# Minibinder variants against a MarR family regulator

The target is a DNA-binding transcriptional regulator of the MarR family, from Bacillales.

Target sequence: MDSPNQHVSIGFLMNQTSRKIIHLLMHRFREYDVTPEQWSVLYQLHKEGGINQKELARRTAKDQPTTARILDLLIKKALIQKQMSENDRRAFIVSLSDKGREITEQIAPIEESTMSEVVAGLEPKHVEQIKQWLHQMNENIDAAMNRKE

Starting binder sequence: SRKAKYADFLRAQYKKHLGIDVLDKDIAYLVDLVLRYADSPKEAFGDAFDLVNEPSGLANNPEFVEDVARSFARAAYGTDTDEQVRELIEALQ

Modelled complex:
């Protein structure tokens, strides 16, 4: 999204920074056969234990077909497993395998260290403030998408 | 080689849509992500599409979707007929 007449906007900067972060993480994860997108799924499962596929898509901000492909690939890698939900036979509960837990624990410090590099030179209080501003912006976006019209 | 064709595809797509020059080390990793677990060109395409789309966020842009599919078809099949492209795009569903 480049334009010769574009002012530098907060939206442009956020997009640019996000793309750079993802590219750096791809570089740092290269020996683990896991992408940043796959990592985001593994990390959610590590935090939450078993979770249904629809909720996982929501929490990782991904559409259902993309989520399904990621899950299929992670199953082929033996990093996750699916079980049919006791409460809804059309829903699956997804959870980490033992291998998935091991890989997640190996990658977590790499992601942590990488993000520390990304924010290097910022004071910890300002890093926390950025998180709060991003959270507020997400709430404003959700409200805008849900307004009655 | 097959790996070389997929490497060229990934480099071209990252450069075109993201402005990123992929390092030689990283391209081997990305090619492995596309090929190691795919049982068919359609599965490989889904994996390749997700790699290019993750940092770009352009999956709702039909021109982006078609461009990635057509470039992939050339790498995977040596041709990019409209039927091949259509079948690849349908596989994303």
């Amino acid at each position: 999204m480049d334009s010769p007449n574009q002012h530098v906007s907060i939206g442009f900067l956020m997009n640019q920074t996000s793309r750079k972060i993802i590219h750096l993480l791809m570089h740092r994860f290269r020996e683990y056969d896991v992408t940043p997108e796959q990592w985001s799924v593994l990390y959610q499962l590590h935090k939450e234990g078993g979770i249904n596929q629809k909720e996982l898509a929501r929490r990782t901000a991904k559409d259902q077909p993309t989520t399904a492909r990621i899950l299929d690939l992670l199953i082929k890698k033996a990093l996750i497993q699916k079980q049919m939900s006791e409460n809804d036979r059309r829903a699956f509960i997804v959870s980490l395998s033992d291998k998935g837990r091991e890989i997640t624990e190996q990658i977590a410090p790499i992601e942590e260290s990488t993000m520390s590099e990304v924010v290097a030179g910022l004071e910890p209080k300002h890093v926390e403030q950025i998180k709060q501003w991003l959270h507020q912006m997400n709430e404003n976006i959700d409200a805008a998408m849900n307004r009655k019209e | 080689s097959r790996k070389a064709k997929y490497a060229d595809f990934l480099r071209a797509q990252y450069k075109k849509h993201l402005g990123i020059d992929v390092l030689d080390k990283d391209i081997a990793y990305l090619v492995d992500l596309v090929l190691r677990y795919a049982d068919s060109p359609k599965e490989a395409f889904g994996d390749a599409f997700d790699l290019v789309n993750e940092p770009s966020g352009l999956a709702n842009n039909p021109e982006f979707v078609e461009d990635v599919a057509r470039s992939f078809a050339r790498a995977a099949y040596g041709t990019d007929t409209d039927e091949q492209v259509r079948e690849l795009i349908e596989a994303l569903q």

All structures and changes in binding described here are computed predictions, not laboratory measurements.

## Binder helix 3 beside target Arg69 and Leu73

Trial 1 makes the mutation Asp47Tyr in helix 3 of the starting binder, where the aspartate only grazes target Leu73. The change is expected to help, and it is carried forward. The tyrosine rests against target Leu73 and hydrogen bonds to target Asp72 and Lys76, while binder Glu54 loses a hydrogen bond to the backbone of target Glu37. Tyrosine probably suits this mixed surface because its ring can cover the leucine while its hydroxyl reaches the charged neighbours.

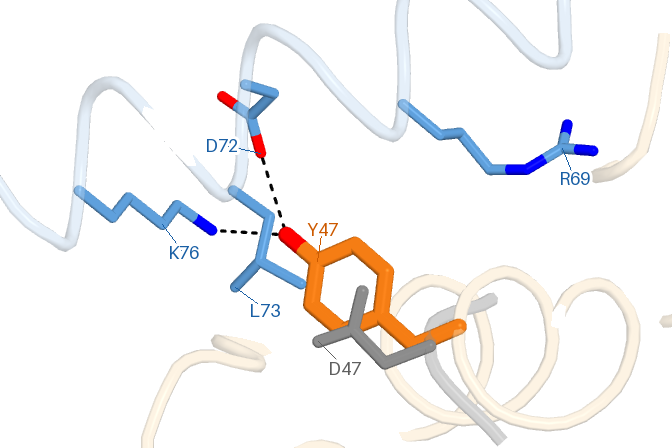
Binder Asp47Tyr, with the old side chain in gray, the new one in orange, and target Arg69, Asp72, Leu73 and Lys76 in blue. Only one of the repeated predictions is pictured each time, with dashes for its possible hydrogen bonds; the text follows the consensus of the predictions, so the two can differ.

Trial 2 tries Asp50Glu, one turn along the same helix. The aspartate forms a salt bridge with target Arg69 and sits near the similarly charged target Glu37. Compared with the best design so far, the mutation is expected to hurt, so Asp50 stays. Glutamate keeps the salt bridge and also presses against target Thr66 and Arg69. Since the charge is unchanged, the extra length and flexibility may be the drawback.

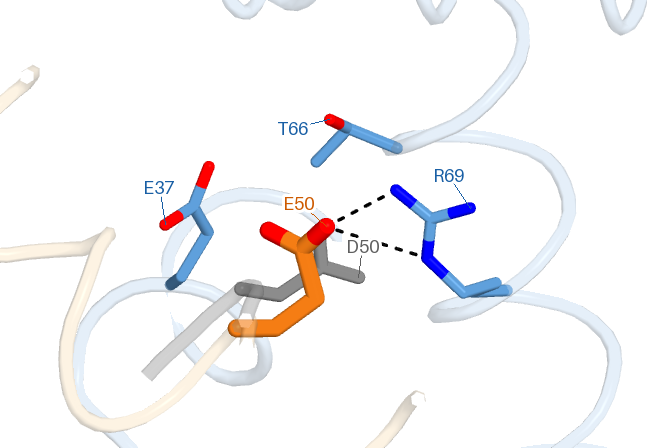
Binder Asp50Glu with target Glu37, Thr66 and Arg69.

## Binder helix 2 around target Asp33

In trial 3, Tyr29Trp replaces a helix 2 tyrosine that lies against target Arg30 and Asp33 and hydrogen bonds to the backbone of target Val34. This is expected to help greatly, and the design carrying Trp29 and Tyr47 becomes the best design so far. The tryptophan spreads over target Met26, Arg30, Asp33, Val34 and Thr35, with a hydrogen bond to Asp33. Its larger ring system likely fills this patch more completely while still offering a hydrogen bond donor.

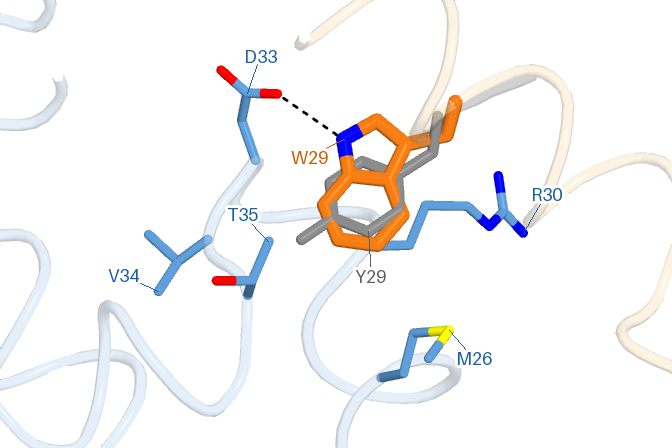
Binder Tyr29Trp with target Met26, Arg30, Asp33, Val34 and Thr35.

Trial 4 pairs Leu33Gln in helix 2 with Leu51Ser in helix 3. Binder Leu33 makes only glancing contact with target Asp33, Thr35, Gln38, Leu73 and Lys77, and binder Leu51 rests on target Thr35. Binding is expected to stay about the same, and neither mutation is kept. The glutamine meets target Lys77 and hydrogen bonds to it, while the serine hydrogen bonds to target Glu37 through both side chain and backbone. These polar gains may merely offset lost nonpolar contact, including that between binder Trp29 and target Met26.

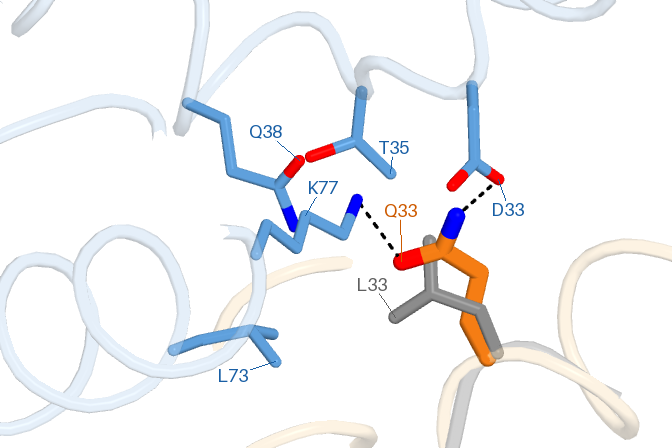
Binder Leu33Gln with target Asp33, Thr35, Gln38, Leu73 and Lys77.

Trial 5 changes the same loosely engaged binder leucine on its own, with Leu33Tyr. The substitution is expected to hurt and is dropped. The ring does settle against target Thr35 and Leu73, so the contacts alone do not explain the result. One possibility is that this space accepts leucine or a flexible glutamine more readily than a bulky, rigid ring.

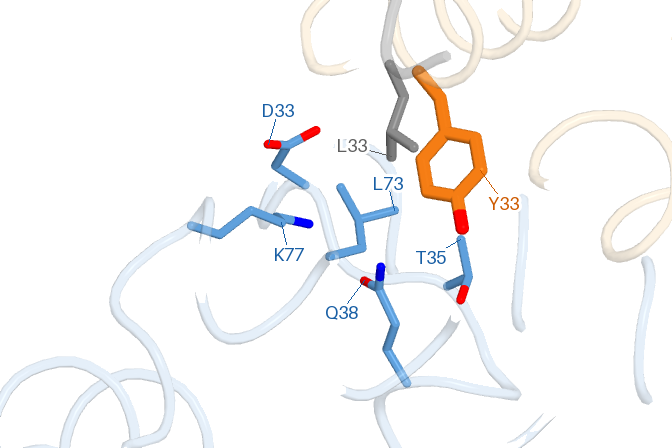
Binder Leu33Tyr with target Asp33, Thr35, Gln38, Leu73 and Lys77.

## Across the target's Met26 and Arg69 helices

Trial 6 combines Leu30Gln in helix 2 with Leu92Ile in helix 5. Binder Leu30 sits against target Met26, and binder Leu92 makes a backbone hydrogen bond to target Arg69. Together the mutations are expected to hurt, and both leucines remain. The isoleucine keeps the hydrogen bond and adds contact with target Arg69, but the glutamine hardly reaches target Met26, which also loses touch with binder Trp29. Poorer nonpolar cover of the methionine is a plausible cause, although the two mutations cannot be separated here.

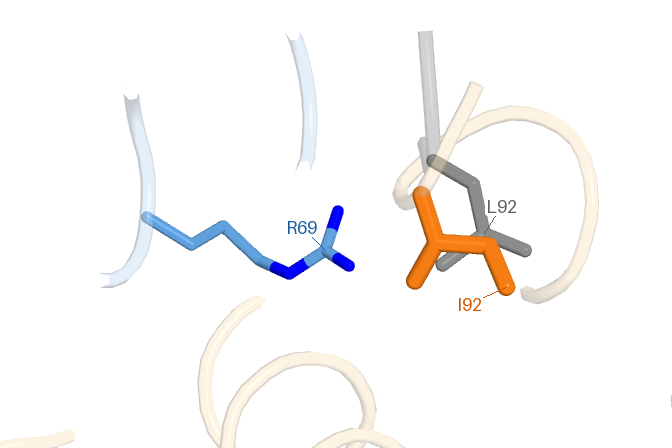
Binder Leu92Ile with target Arg69.

Trial 7 introduces Gly46Asn in helix 3, where the glycine has only faint contact with target Arg69. Adding this side chain is expected to hurt, so the glycine is retained. The asparagine leans on target Arg69, and binder Tyr37 gains a hydrogen bond to target Asp33. Neither gain accounts for the outcome, though the new side chain might crowd an arginine that already pairs with binder Asp50.

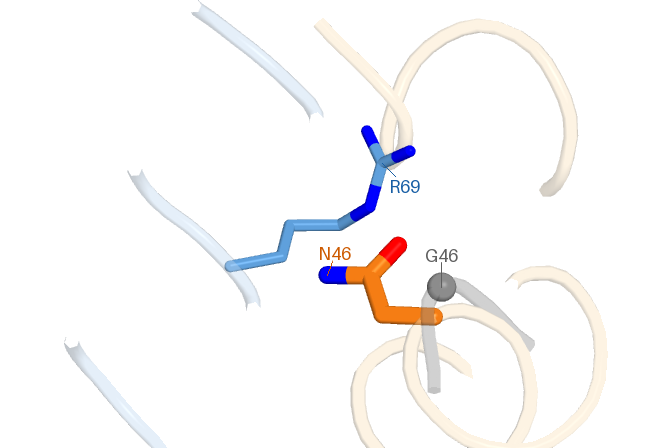
Binder Gly46Asn with target Arg69.

Two helix 2 mutations, Leu30Tyr and Tyr37Ile, make up trial 8. Binder Leu30 touches target Met26, while binder Tyr37 lies across target Leu73, Lys76 and Lys77 and makes a backbone hydrogen bond to Lys76. The pair is expected to hurt badly and is discarded. The new tyrosine contacts target Thr35 instead of Met26, and the isoleucine loses target Lys77 but keeps the other contacts. Binder Trp29 also loses its contact with target Met26 and its hydrogen bond to target Asp33, and binder Asp26 loses a salt bridge with target Arg30. This suggests that helix 2 sits less well as a whole, through either mutation or both.

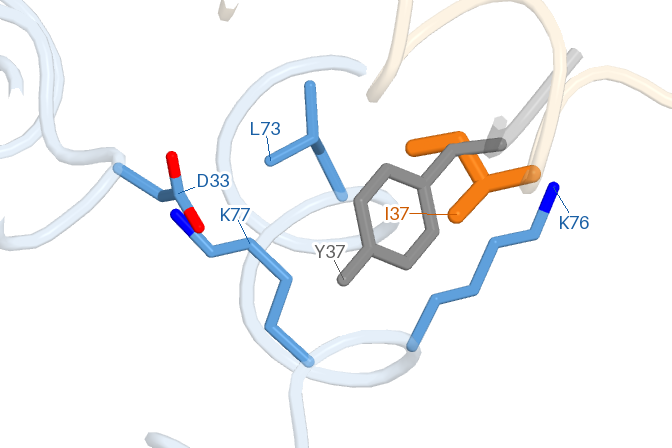
Binder Tyr37Ile with target Asp33, Leu73, Lys76 and Lys77.

In trial 9, Arg36Lys alters a helix 2 arginine that forms a salt bridge with target Asp33. Little change in binding is expected, and the arginine stays. The lysine finds no lasting partner on the target, while binder Leu23 picks up contact with target His27. The salt bridge may contribute little, as is common for ion pairs exposed to water, or the new contact may compensate.

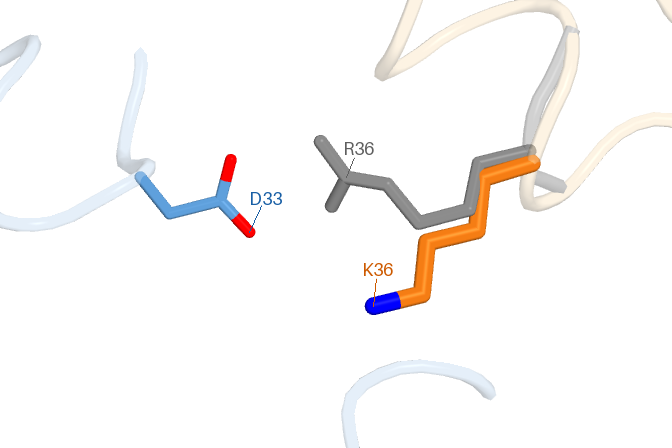
Binder Arg36Lys with target Asp33.

Trial 10 applies Asp26Ser and Leu30Met, both in helix 2. The aspartate hydrogen bonds to target His27 and forms a salt bridge with target Arg30, and the leucine contacts target Met26. These mutations are expected to hurt considerably, leaving the best design so far unchanged. The serine only brushes the aspartate's former partners, the new methionine scarcely meets target Met26, and binder Trp29 loses its contact there too. A short, neutral serine cannot replace a salt bridge, which could explain much of the loss, but this trial does not isolate it.

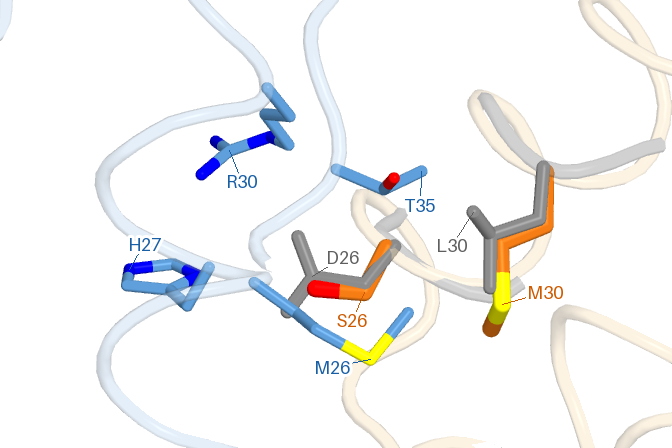
Binder Asp26Ser and Leu30Met with target Met26, His27, Arg30 and Thr35.

Trial 11 makes Val22Ile in the binder loop before helix 2, where the valine lightly touches target His23 and Met26. The expected effect is neutral, and the mutation is not adopted. Isoleucine makes fuller contact with target Met26, but one extra methyl group apparently adds too little to matter.

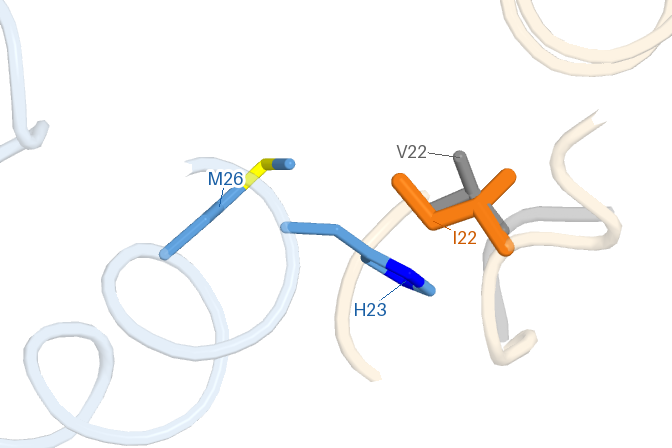
Binder Val22Ile with target His23 and Met26.

Trial 12 returns to helix 3 with Asp50Gln, replacing the aspartate that pairs with target Arg69. The mutation is expected to hurt and is set aside. Glutamine contacts target Ile70 instead of forming the salt bridge, and binder Asp39 loses its own salt bridge with target Lys76. Taken with Asp50Glu, this suggests that the position prefers a short side chain, probably with a negative charge as well.

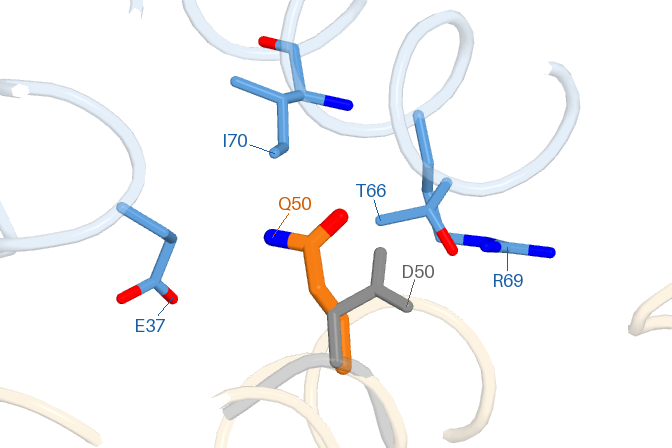
Binder Asp50Gln with target Glu37, Thr66, Arg69 and Ile70.

Trial 13 joins Leu18Ala in helix 1 with Leu30Met. Binder Leu18 lies against target Arg19 and makes a backbone hydrogen bond to it, and binder Leu30 rests on target Met26. The combination is expected neither to help nor to hurt, and it is not carried forward. The alanine keeps only the hydrogen bond, and the new methionine maintains contact with target Met26, although binder Trp29 does not. Methionine thus seems tolerable at binder position 30, which points toward Asp26Ser as the larger problem in trial 10, unless the alanine is masking a cost here.

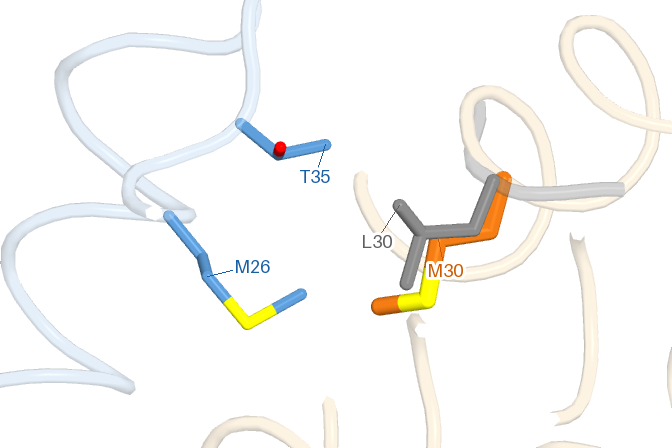
Binder Leu30Met with target Met26 and Thr35.

## The middle of binder helix 2

Trial 14 tests Trp29Ile. In the best design so far, this tryptophan covers target Met26, Arg30, Asp33, Val34 and Thr35 and hydrogen bonds to Asp33. Replacing it is expected to hurt severely, so it stays. Isoleucine reaches only target Arg30, and a new contact between binder Leu33 and target Asp33 does not make up the difference. Hydrophobicity alone appears insufficient at this site, since tyrosine and tryptophan both supply a flat ring and a hydrogen bond that isoleucine lacks.

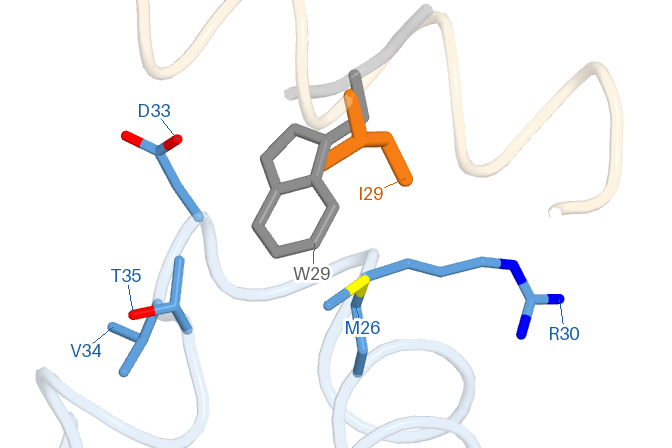
Binder Trp29Ile with target Met26, Arg30, Asp33, Val34 and Thr35.

In trial 15, Leu30Asn changes only the binder leucine that sits against target Met26. It is expected to hurt, and the leucine is kept. The asparagine makes scant contact with target Met26, and binder Trp29 loses contact with that residue. Hydrogen bonds gained elsewhere, from binder Tyr37 to target Asp33 and from binder Glu54 to the backbone of target Glu37, do not rescue the design. This single mutation is the clearest evidence that the target methionine prefers a nonpolar neighbour to a small polar amide.

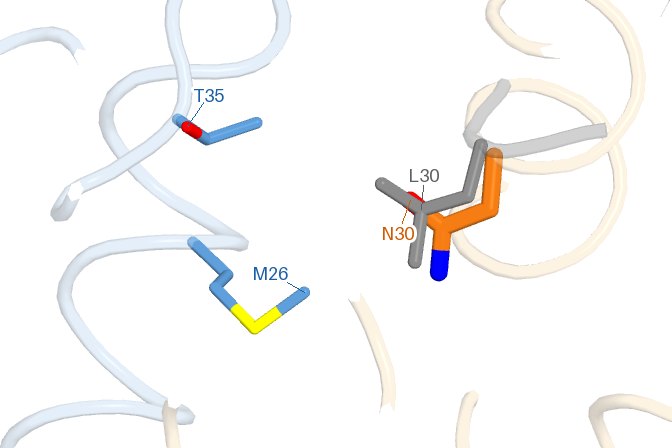
Binder Leu30Asn with target Met26 and Thr35.

## The flanks of the interface

Trial 16 combines Leu18Ala in helix 1 with Ile20Val in the following loop. The leucine contacts target Arg19 and makes a backbone hydrogen bond to it, while the isoleucine rests on target His23. The pair is expected to help, and both mutations join the best design so far. The valine still contacts target His23, the alanine only skims target Arg19, and binder Glu54 loses a salt bridge with target Lys62. These contacts do not explain the gain. Smaller side chains might let this edge settle more comfortably, but neither mutation is tested alone, so the credit belongs to the pair.

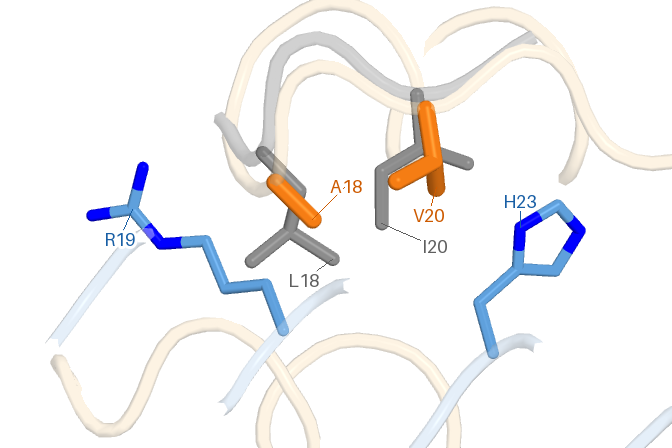
Binder Ile20Val and Leu18Ala with target Arg19 and His23.

Trial 17 makes Tyr37Lys near the end of helix 2. The tyrosine spans target Leu73, Lys76 and Lys77, with a backbone hydrogen bond to Lys76. Lysine here is expected to hurt a great deal and is not kept. It preserves the hydrogen bond and the contact with target Leu73 but no longer lies along either target lysine. The likely cost is the loss of a broad ring against their nonpolar stems, as may also apply to Tyr37Ile, compounded here by placing a positive charge beside them.

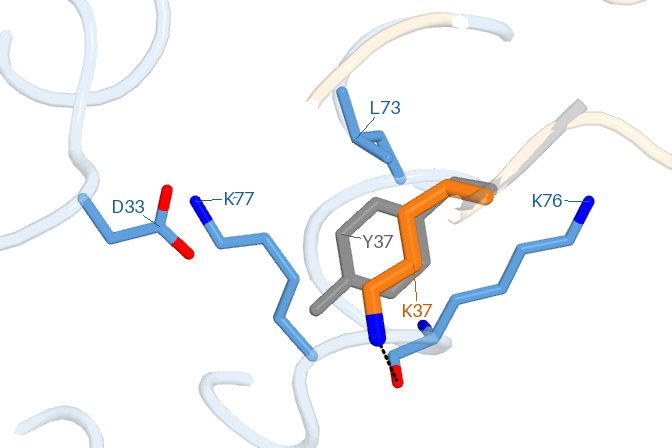
Binder Tyr37Lys with target Asp33, Leu73, Lys76 and Lys77.

Trial 18 places Gln93Lys at the binder's C-terminus, where the glutamine has marginal contact with target Pro65. No real difference in binding is expected, and the glutamine remains. The lysine is just as loosely associated with that proline, so this side chain probably plays little part in the interface.

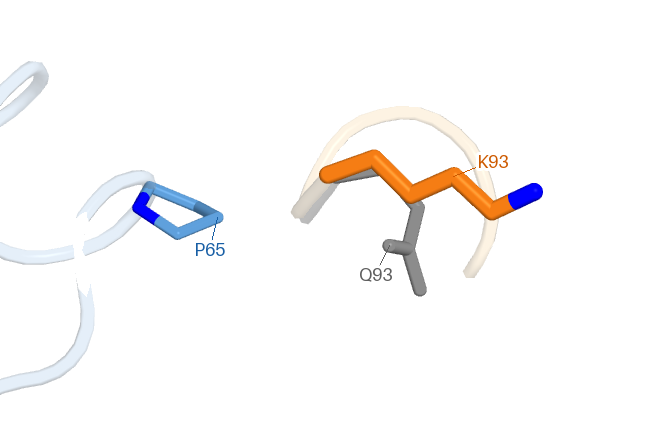
Binder Gln93Lys with target Pro65.

## The whole interface

The best design overall comes from trial 16 and carries Leu18Ala, Ile20Val, Tyr29Trp and Asp47Tyr. Together these mutations are expected to help greatly relative to the starting binder, and the interface is predicted with confidence.

Final binder sequence: SRKAKYADFLRAQYKKHAGVDVLDKDIAWLVDLVLRYADSPKEAFGYAFDLVNEPSGLANNPEFVEDVARSFARAAYGTDTDEQVRELIEALQ

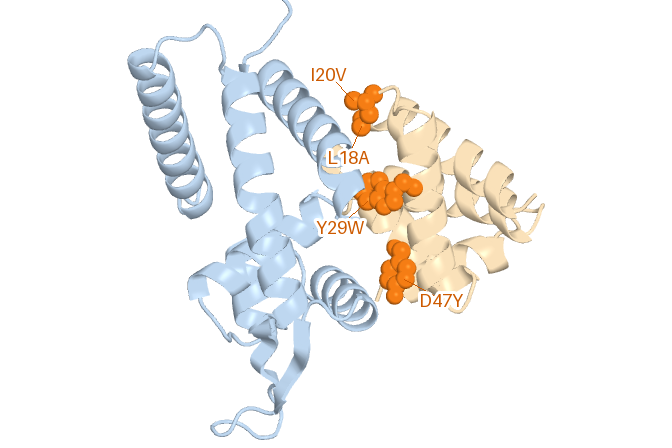
The whole final complex, with the target in pale blue, the binder in pale orange, and the side chains that differ from the start as orange spheres.

The predictions favor a binder that lays aromatic side chains over two patches of this target. Binder position 29 does best with tryptophan, which covers the surface from target Met26 to Thr35 and hydrogen bonds to target Asp33. Beside it, binder position 30 suits leucine, or perhaps methionine, against target Met26. On the other patch, tyrosines at binder positions 37 and 47 both engage target Leu73 and Lys76, and binder Tyr37 extends to target Lys77.

Around these rings, the predictions favor short acidic side chains facing the target's arginines. Binder Asp50 pairs with target Arg69, and binder Asp26 with target Arg30 and His27, although the evidence for Asp26 comes from a double mutation. Near target Arg19 and His23, the smaller combination of binder Ala18 and Val20 is preferred. Binder positions 22, 36 and 93 tolerate the substitutions tried.

The changes to avoid in the binder, according to the predictions, are replacing the rings at positions 29 and 37 with non-aromatic side chains, putting a polar amide at 30, lengthening the side chain at 50, and adding bulk such as tyrosine at 33 or asparagine at 46. Added contact alone does not reliably improve predicted binding, and the favored side chains are those that match their patch of the target in size, shape and charge.